Researcher: The target is a polymer-forming cytoskeletal protein from Alphaproteobacteria.

Target sequence: MEGTLESKDGQVIVAGTFKGNVIAKSLIIEQTSLFSGKINAEHVRIEGKADADITADHLEVSNTGSIDGKLKTNSLSVDSGAQISGNVSRIG

Starting minibinder: NPALEGVPIEVIPEEDDPEAPKIVEEVRRRIVKLPPGLTPEELFRKVRRIVEEVLAEFGFELPAVVGVFDKNGNLIAIVIPARRIPN

This is the structural model for those sequences.
């Protein structure tokens, strides 16, 4: 599945294997999910695997989470066991 | 939970499928029976299970399911990118 999902004032929860772009206020990538694409949100929680460029005011990566990509965030919270690969920078 | 009766359910197959409306109807029938008062994550988990079961009954794979919630925590859309199981 490809495309752009936009819910600027809402929360989006994704499960399974998803390819596309998400614009939301809050986004959760559930454990066991494989997400690829781009994410722009105020709050992002990664419990699964994301191969993605992520722009978020607050980015949380749980102990089951894995991210590979370019991350722009002003607040990064990483639980023990989380994996992050790629560039991390602040939103300018 | 009769509040879920009006939630848009979109099935997105690679090709338009005449069974898509039947899938939507069956998913809706089951989700309205869910209890009220669930958090978005709890509700989504139950919806995901229902969608997986319905798609399997119609011979579809479920690569993903997406739930969209409004600012008050109400479910306002379910997106089901489904794929027919090859023969």
């Amino acid at each position: 599945m490809e495309g752009t999902l936009e819910s600027k004032d809402g929360q989006v929860i994704v499960a399974g294997t998803f390819k596309g772009n998400v614009i939301a206020k809050s986004l959760i990538i559930e454990q066991t999910s494989l997400f690829s694409g781009k994410i722009n949100a105020e709050h992002v929680r990664i419990e699964g695997k994301a191969d993605a460029d992520i722009t978020a005011d607050h980015l949380e990566v749980s102990n089951t989470g894995s991210i590979d990509g370019k991350l722009k965030t002003n607040s990064l919270s990483v639980d023990s066991g989380a994996q992050i690969s790629g560039n991390v920078s602040r939103i300018g | 939970n009769p509040a879920l009766e009006g939630v848009p359910i979109e099935v997105i197959p690679e090709e338009d499928d005449p069974e898509a409306p039947k899938i939507v109807e069956e998913v809706r029938r089951r989700i309205v029976k869910l209890p009220p008062g669930l958090t978005p994550e709890e509700l989504f988990r139950k919806v995901r299970r229902i969608v997986e079961e319905v798609l399997a009954e119609f011979g579809f794979e479920l690569p993903a399911v997406v739930g969209v919630f409004d600012k008050n925590g109400n479910l306002i859309a379910i997106v089901i990118p489904a794929r027919r199981i090859p023969n």

Modeller: Every structure and outcome here comes from prediction rather than measurement.

Researcher: Should the binder change E41R go into affinity maturation?

Modeller: Yes; it is predicted to boost binding greatly, and it becomes the running best. In the binder's second helix, E41 rests against target I28 and forms a salt bridge with target R45. Arginine keeps the I28 contact and pairs with target E30 and E47 instead, while binder R48 gives up its bridge to E30. Reaching these acidic residues probably outweighs the like charge of target R45 nearby.

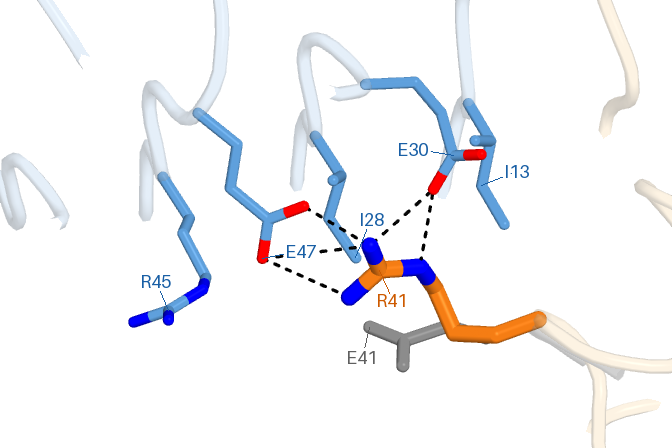
E41R, with the old side chain gray, the new one orange, and target I13, I28, E30, R45 and E47 blue. Here and below, any dashes link polar atoms that lie close in one sampled model; some don't hold up in repeat predictions, and the text doesn't count them.

Researcher: If a variant adding I12F and G67L were made, would it lose grip on the target?

Modeller: Yes, its predicted grip would loosen sharply, so neither change is kept. Binder position 12 loses a faint contact with target M1. Position 67, in the binder's third strand, retains its backbone hydrogen bond to target I13. Leucine may be too bulky there, but this round cannot separate the two changes.

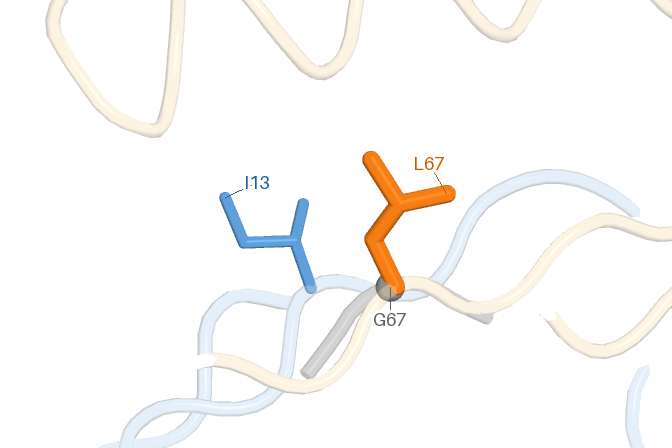
G67L beside target I13.

Researcher: Is the interaction likely to be reinforced by D16P and V65I?

Modeller: Yes, the modelled interaction is reinforced, and both join the running best. Binder loop position 16 has no lasting target contact with either residue, and strand position 65 keeps its backbone hydrogen bond to target A15. Proline can stiffen a loop and isoleucine suits a strand, but the contacts do not explain the gain.

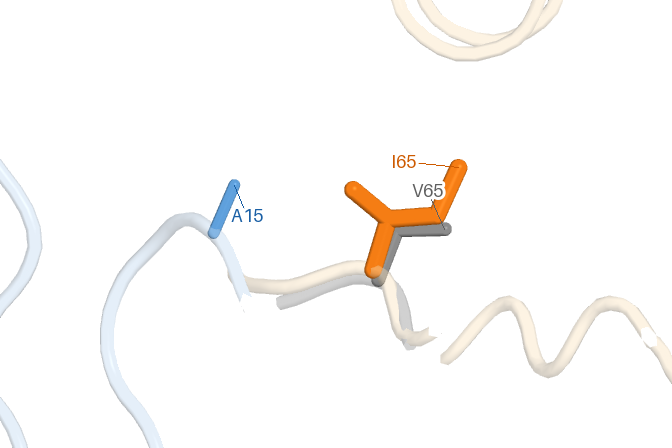
V65I beside target A15.

Researcher: Does R45H, at the binder's own R45, weaken the interaction?

Modeller: Yes, it is predicted to weaken it, so arginine stays. From the second helix, binder R45 forms a salt bridge with target E30. Histidine still touches and hydrogen-bonds to that glutamate, but it is shorter and mostly uncharged, which suggests that the positive charge matters. Binder F44 also loses contact with target V14.

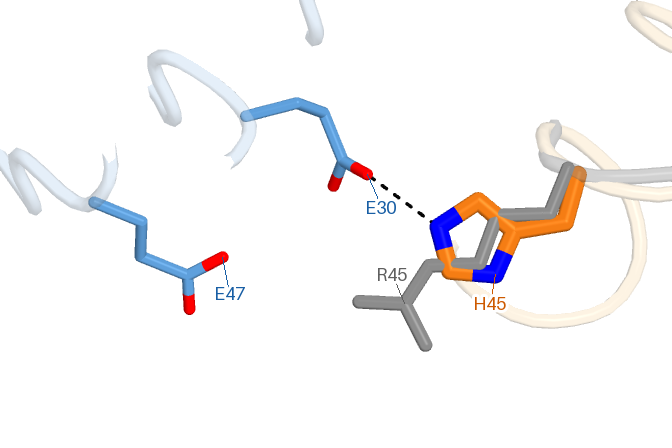
R45H with target E30 and E47.

Researcher: Rank P63I with V79I against the running best: which binds more strongly?

Modeller: The variant appears stronger in the prediction, and both changes are carried forward. Binder loop position 63 keeps its backbone hydrogen bond to target T17 and now also packs against it. In the binder's fourth strand, I79 settles against target M1, which valine only grazed. Binder I65 gains contact with target A15, and binder V68 takes over from V66 against target L5. Fuller nonpolar packing is a plausible cause, though neither change can be credited alone.

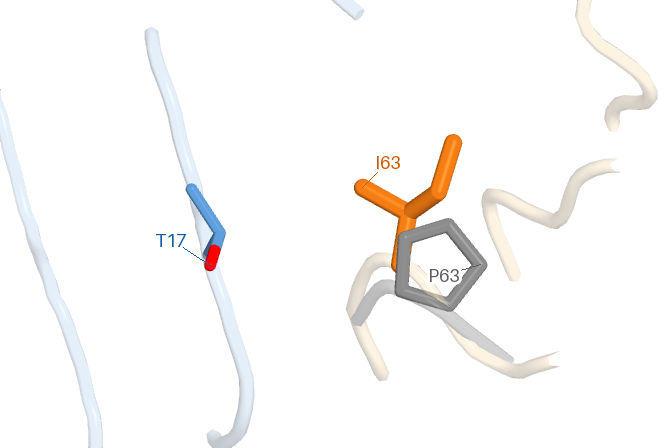
P63I beside target T17.

Researcher: Should F44M and R48L go into affinity maturation?

Modeller: No; together they are expected to undermine binding, and both are dropped. The ring of binder F44, in the second helix, covers target I13, V14, A15 and E30, whereas methionine reaches only I13. A turn along that helix, leucine loses the contact R48 made with target A15. Thinner coverage of this largely nonpolar patch probably accounts for the loss.

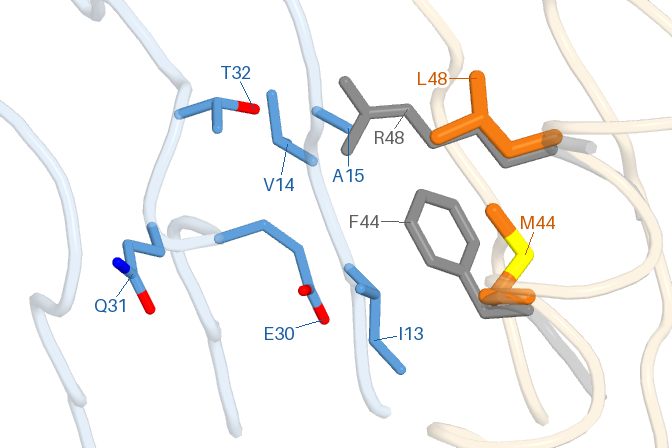
F44M and R48L with target I13, V14, A15 and E30.

Researcher: Would a variant with F69I and D70E lose grip on the target?

Modeller: Yes, its computed grip loosens drastically, and the running best stands. Binder F69 makes a backbone hydrogen bond to target Q11 and leans on target I13, while binder D70, in the adjoining loop, skims target G10. The variant cannot be placed reliably on the target, so its contacts are unknown. Losing the aromatic ring is a reasonable suspect, but it is not isolated here.

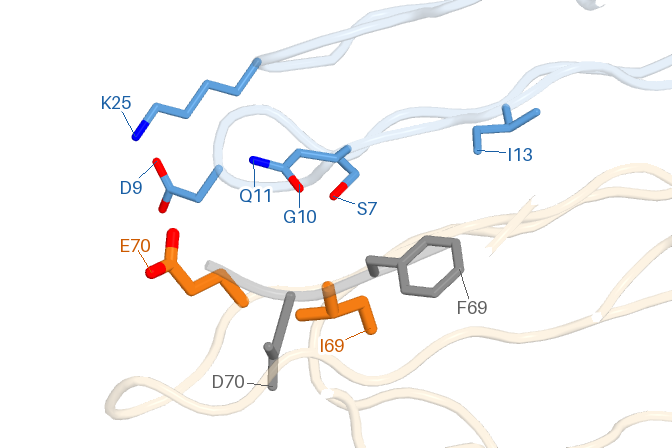
F69I and D70E near target D9, G10, Q11 and I13.

Researcher: Are E10K and G67A likely to reinforce the interaction?

Modeller: No, the prediction leaves it much as it is, and neither is adopted. Binder position 10 makes no stable target contact with either charge, and binder A67 preserves the backbone hydrogen bond to target I13. Position 67 apparently has room for a methyl group, though perhaps not for the earlier leucine.

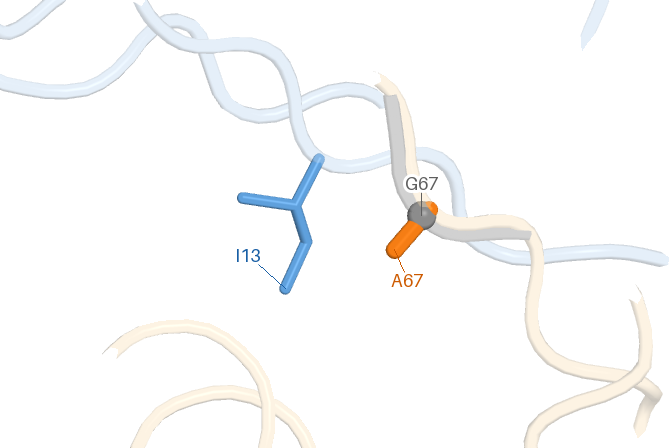
G67A beside target I13.

Researcher: Do R41N and R48N weaken the interaction?

Modeller: Yes, they weaken the modelled interaction severely, so both arginines stay. Binder N41 loses the salt bridges to target E30 and E47 and only brushes target Q11, I13 and I28. Binder N48 scarcely reaches target A15. Short, neutral asparagines seem to supply neither the reach nor the charge that this face of the helix uses.

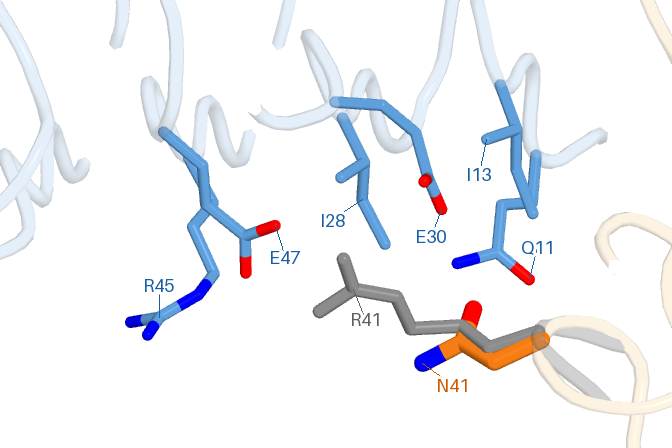
R41N with target Q11, I13, I28, E30, R45 and E47.

Researcher: Rank R41I against the running best: which binds more strongly?

Modeller: The running best is predicted to bind more strongly, so R41 remains. Isoleucine finds a nonpolar contact with target I13 but gives up target I28 and the bridges to E30 and E47. Binder R48 now pairs with target E30 and hydrogen-bonds to target T32, apparently without making up the difference. This single change supports the value of a long, positive side chain at 41.

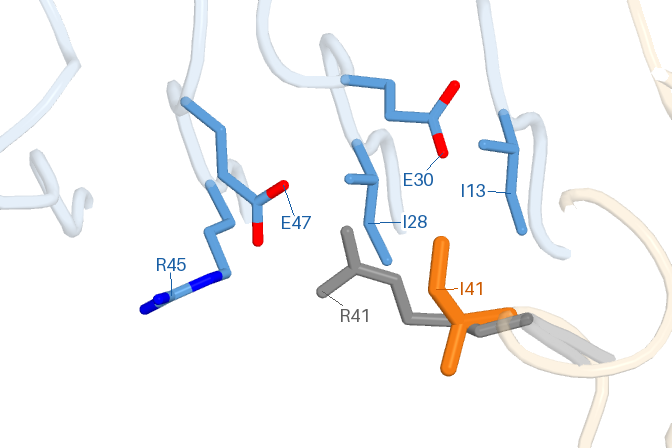
R41I with target I13, I28, E30, R45 and E47.

Researcher: Should D70N go into affinity maturation?

Modeller: That is optional; predicted binding seems unaffected, and the running best keeps D70. Asparagine loses the binder loop's glancing contact with target G10, and binder I79 slips off target M1. The negative charge at 70 appears to contribute little.

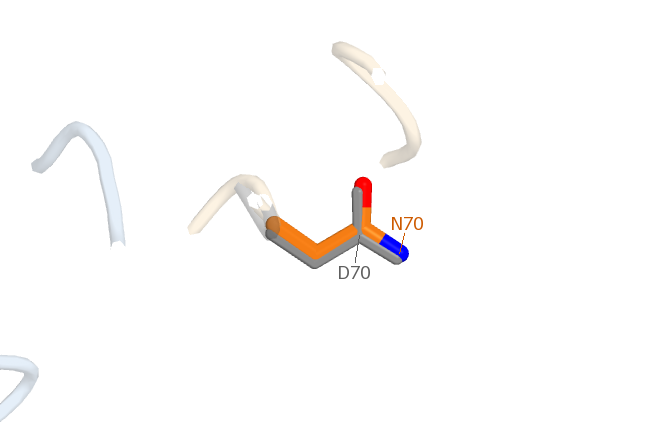
D70N, with no target residue close enough to be drawn.

Researcher: If the A64T variant were made, would it lose grip?

Modeller: No, its expected grip stays about the same, and alanine is retained. In the binder's third strand, A64 sits against target F18. Threonine keeps that contact, touches target T17 and hydrogen-bonds to its backbone, while binder V68 loses target L5. The new bond may merely repay the cost of taking a hydroxyl out of water.

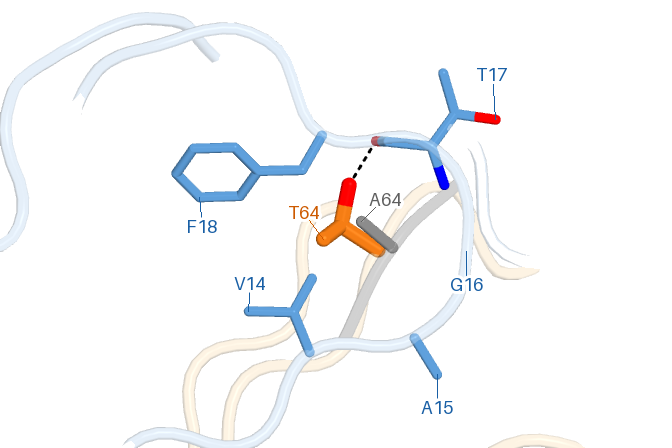
A64T with target G16, T17 and F18.

Researcher: Is the interaction likely to be reinforced by V24A with G67A?

Modeller: No, it is predicted to stay much the same, so neither is carried forward. Position 24, in the binder's first helix, has no persistent target contact before or after. Binder A67 again holds the backbone hydrogen bond to target I13, and binder V68 picks up target V12. This adds to the evidence that alanine is tolerated at 67.

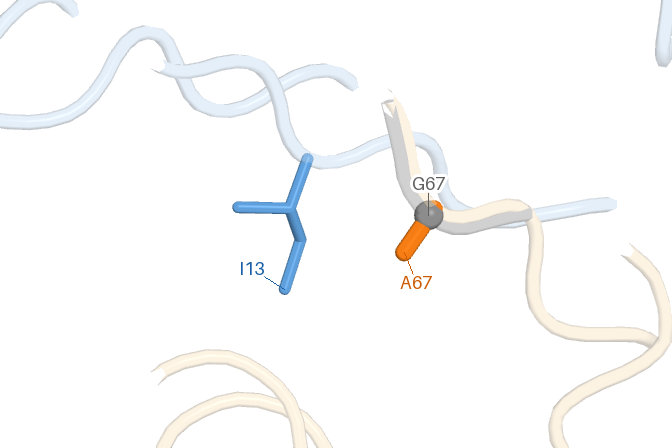
G67A next to target I13.

Researcher: Does R48H weaken the interaction?

Modeller: No, the computed interaction is essentially unaffected, and the running best is unchanged. Binder R48 lies against target A15, which histidine hardly reaches, so that contact seems dispensable. This points toward F44M and R41N as the costlier changes in the earlier pairs, although leucine and asparagine at 48 have no round of their own.

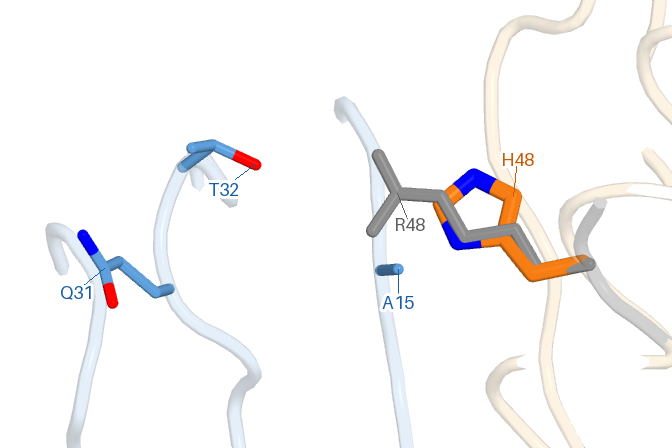
R48H with target A15, Q31 and T32.

Researcher: Which binds more strongly, the running best or a variant with F44K and I65M?

Modeller: The running best, by a wide predicted margin, so both changes are rejected. Binder F44 covers target I13, V14, A15 and E30, while binder I65 contacts target A15 and pairs with its backbone. The variant has no trustworthy bound arrangement to compare. A charge on that largely nonpolar patch could be disruptive, as could losing a branched residue that favors a strand.

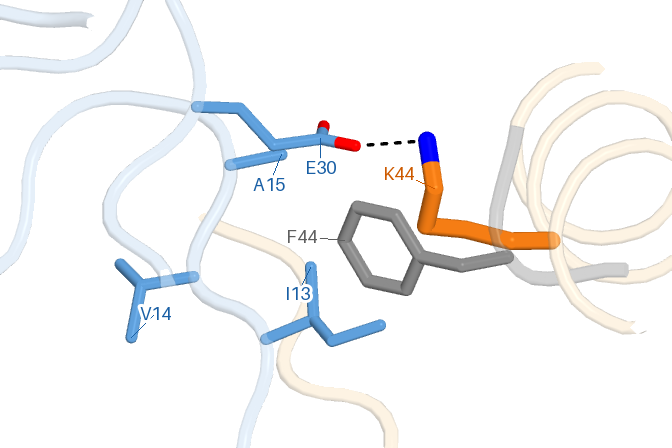
F44K with target I13, V14, A15 and E30.

Researcher: Should A64Q go into affinity maturation?

Modeller: No; it is predicted to undermine binding badly, and A64 stays. Glutamine spreads beyond target F18 onto G16 and T17, but binder V68 loses target L5 and binder I79 loses target M1. The longer side chain may shift the binder out of its close fit. That is tentative, since each of those contacts disappears in another round without a clear penalty.

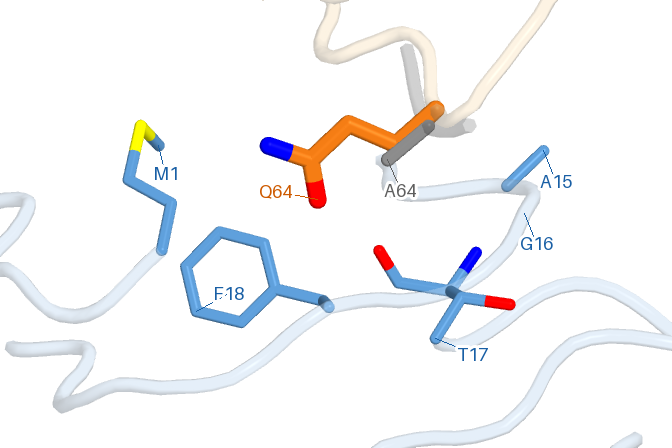
A64Q with target M1, G16, T17 and F18.

Researcher: Would the R48F variant lose grip on the target?

Modeller: No, its modelled grip is about the same, and R48 is kept. Phenylalanine rests on target A15 as arginine does, while binder I79 loses contact with target M1. As with histidine, a positive charge at 48 looks unnecessary.

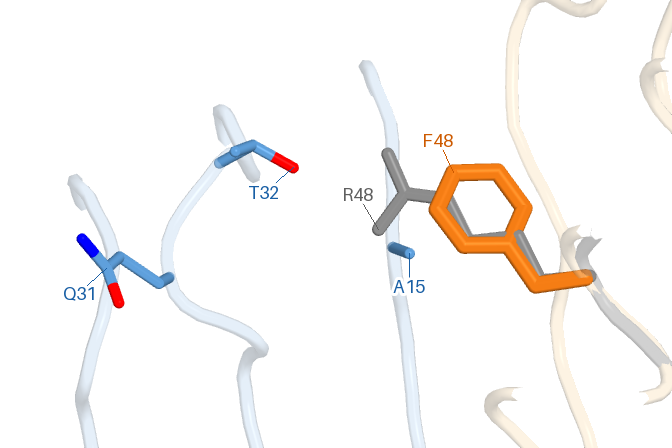
R48F with target A15, Q31 and T32.

Researcher: Which design is best overall?

Modeller: The one carrying D16P, E41R, P63I, V65I and V79I. It is predicted to bind far better than the start, with a confidently modelled interface.

Its sequence: NPALEGVPIEVIPEEPDPEAPKIVEEVRRRIVKLPPGLTPRELFRKVRRIVEEVLAEFGFELIAIVGVFDKNGNLIAIIIPARRIPN

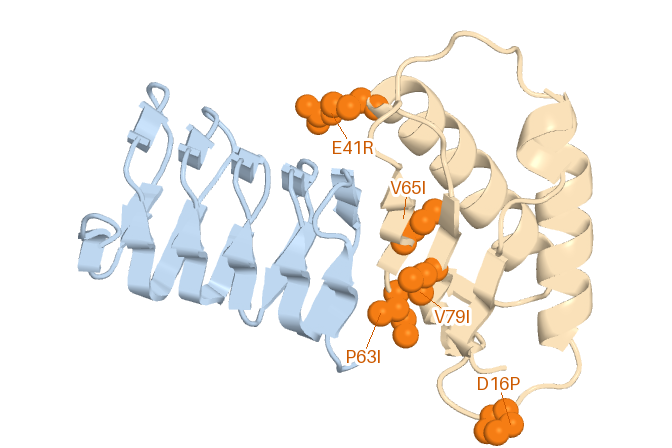
The whole final complex, with the target pale blue, the binder pale orange and the side chains that differ from the start as orange spheres.

Researcher: What does this target want from a binder?

Modeller: The predictions favor backbone pairing from binder positions 63, 65, 67 and 69 to target T17, A15, I13 and Q11, surrounded by nonpolar packing. Isoleucines suit binder 63, 65 and 79, though each arrives with another change, and binder F69 seems worth keeping against target I13. Small residues fit best at 64 and 67: alanine or threonine at the former, glycine or alanine at the latter.

On the binder's second helix, they favor arginine at 41 for target E30 and E47, arginine at 45 for target E30, and probably an aromatic ring at 44 over target I13 to A15. Binder 48 tolerates histidine or phenylalanine, and 70 tolerates asparagine.

They argue against removing the positive charge at binder 41 or 45 and against glutamine at 64. Less certainly, because the changes come in pairs, they also disfavor a bulky residue at 67 and replacing binder F44 or F69.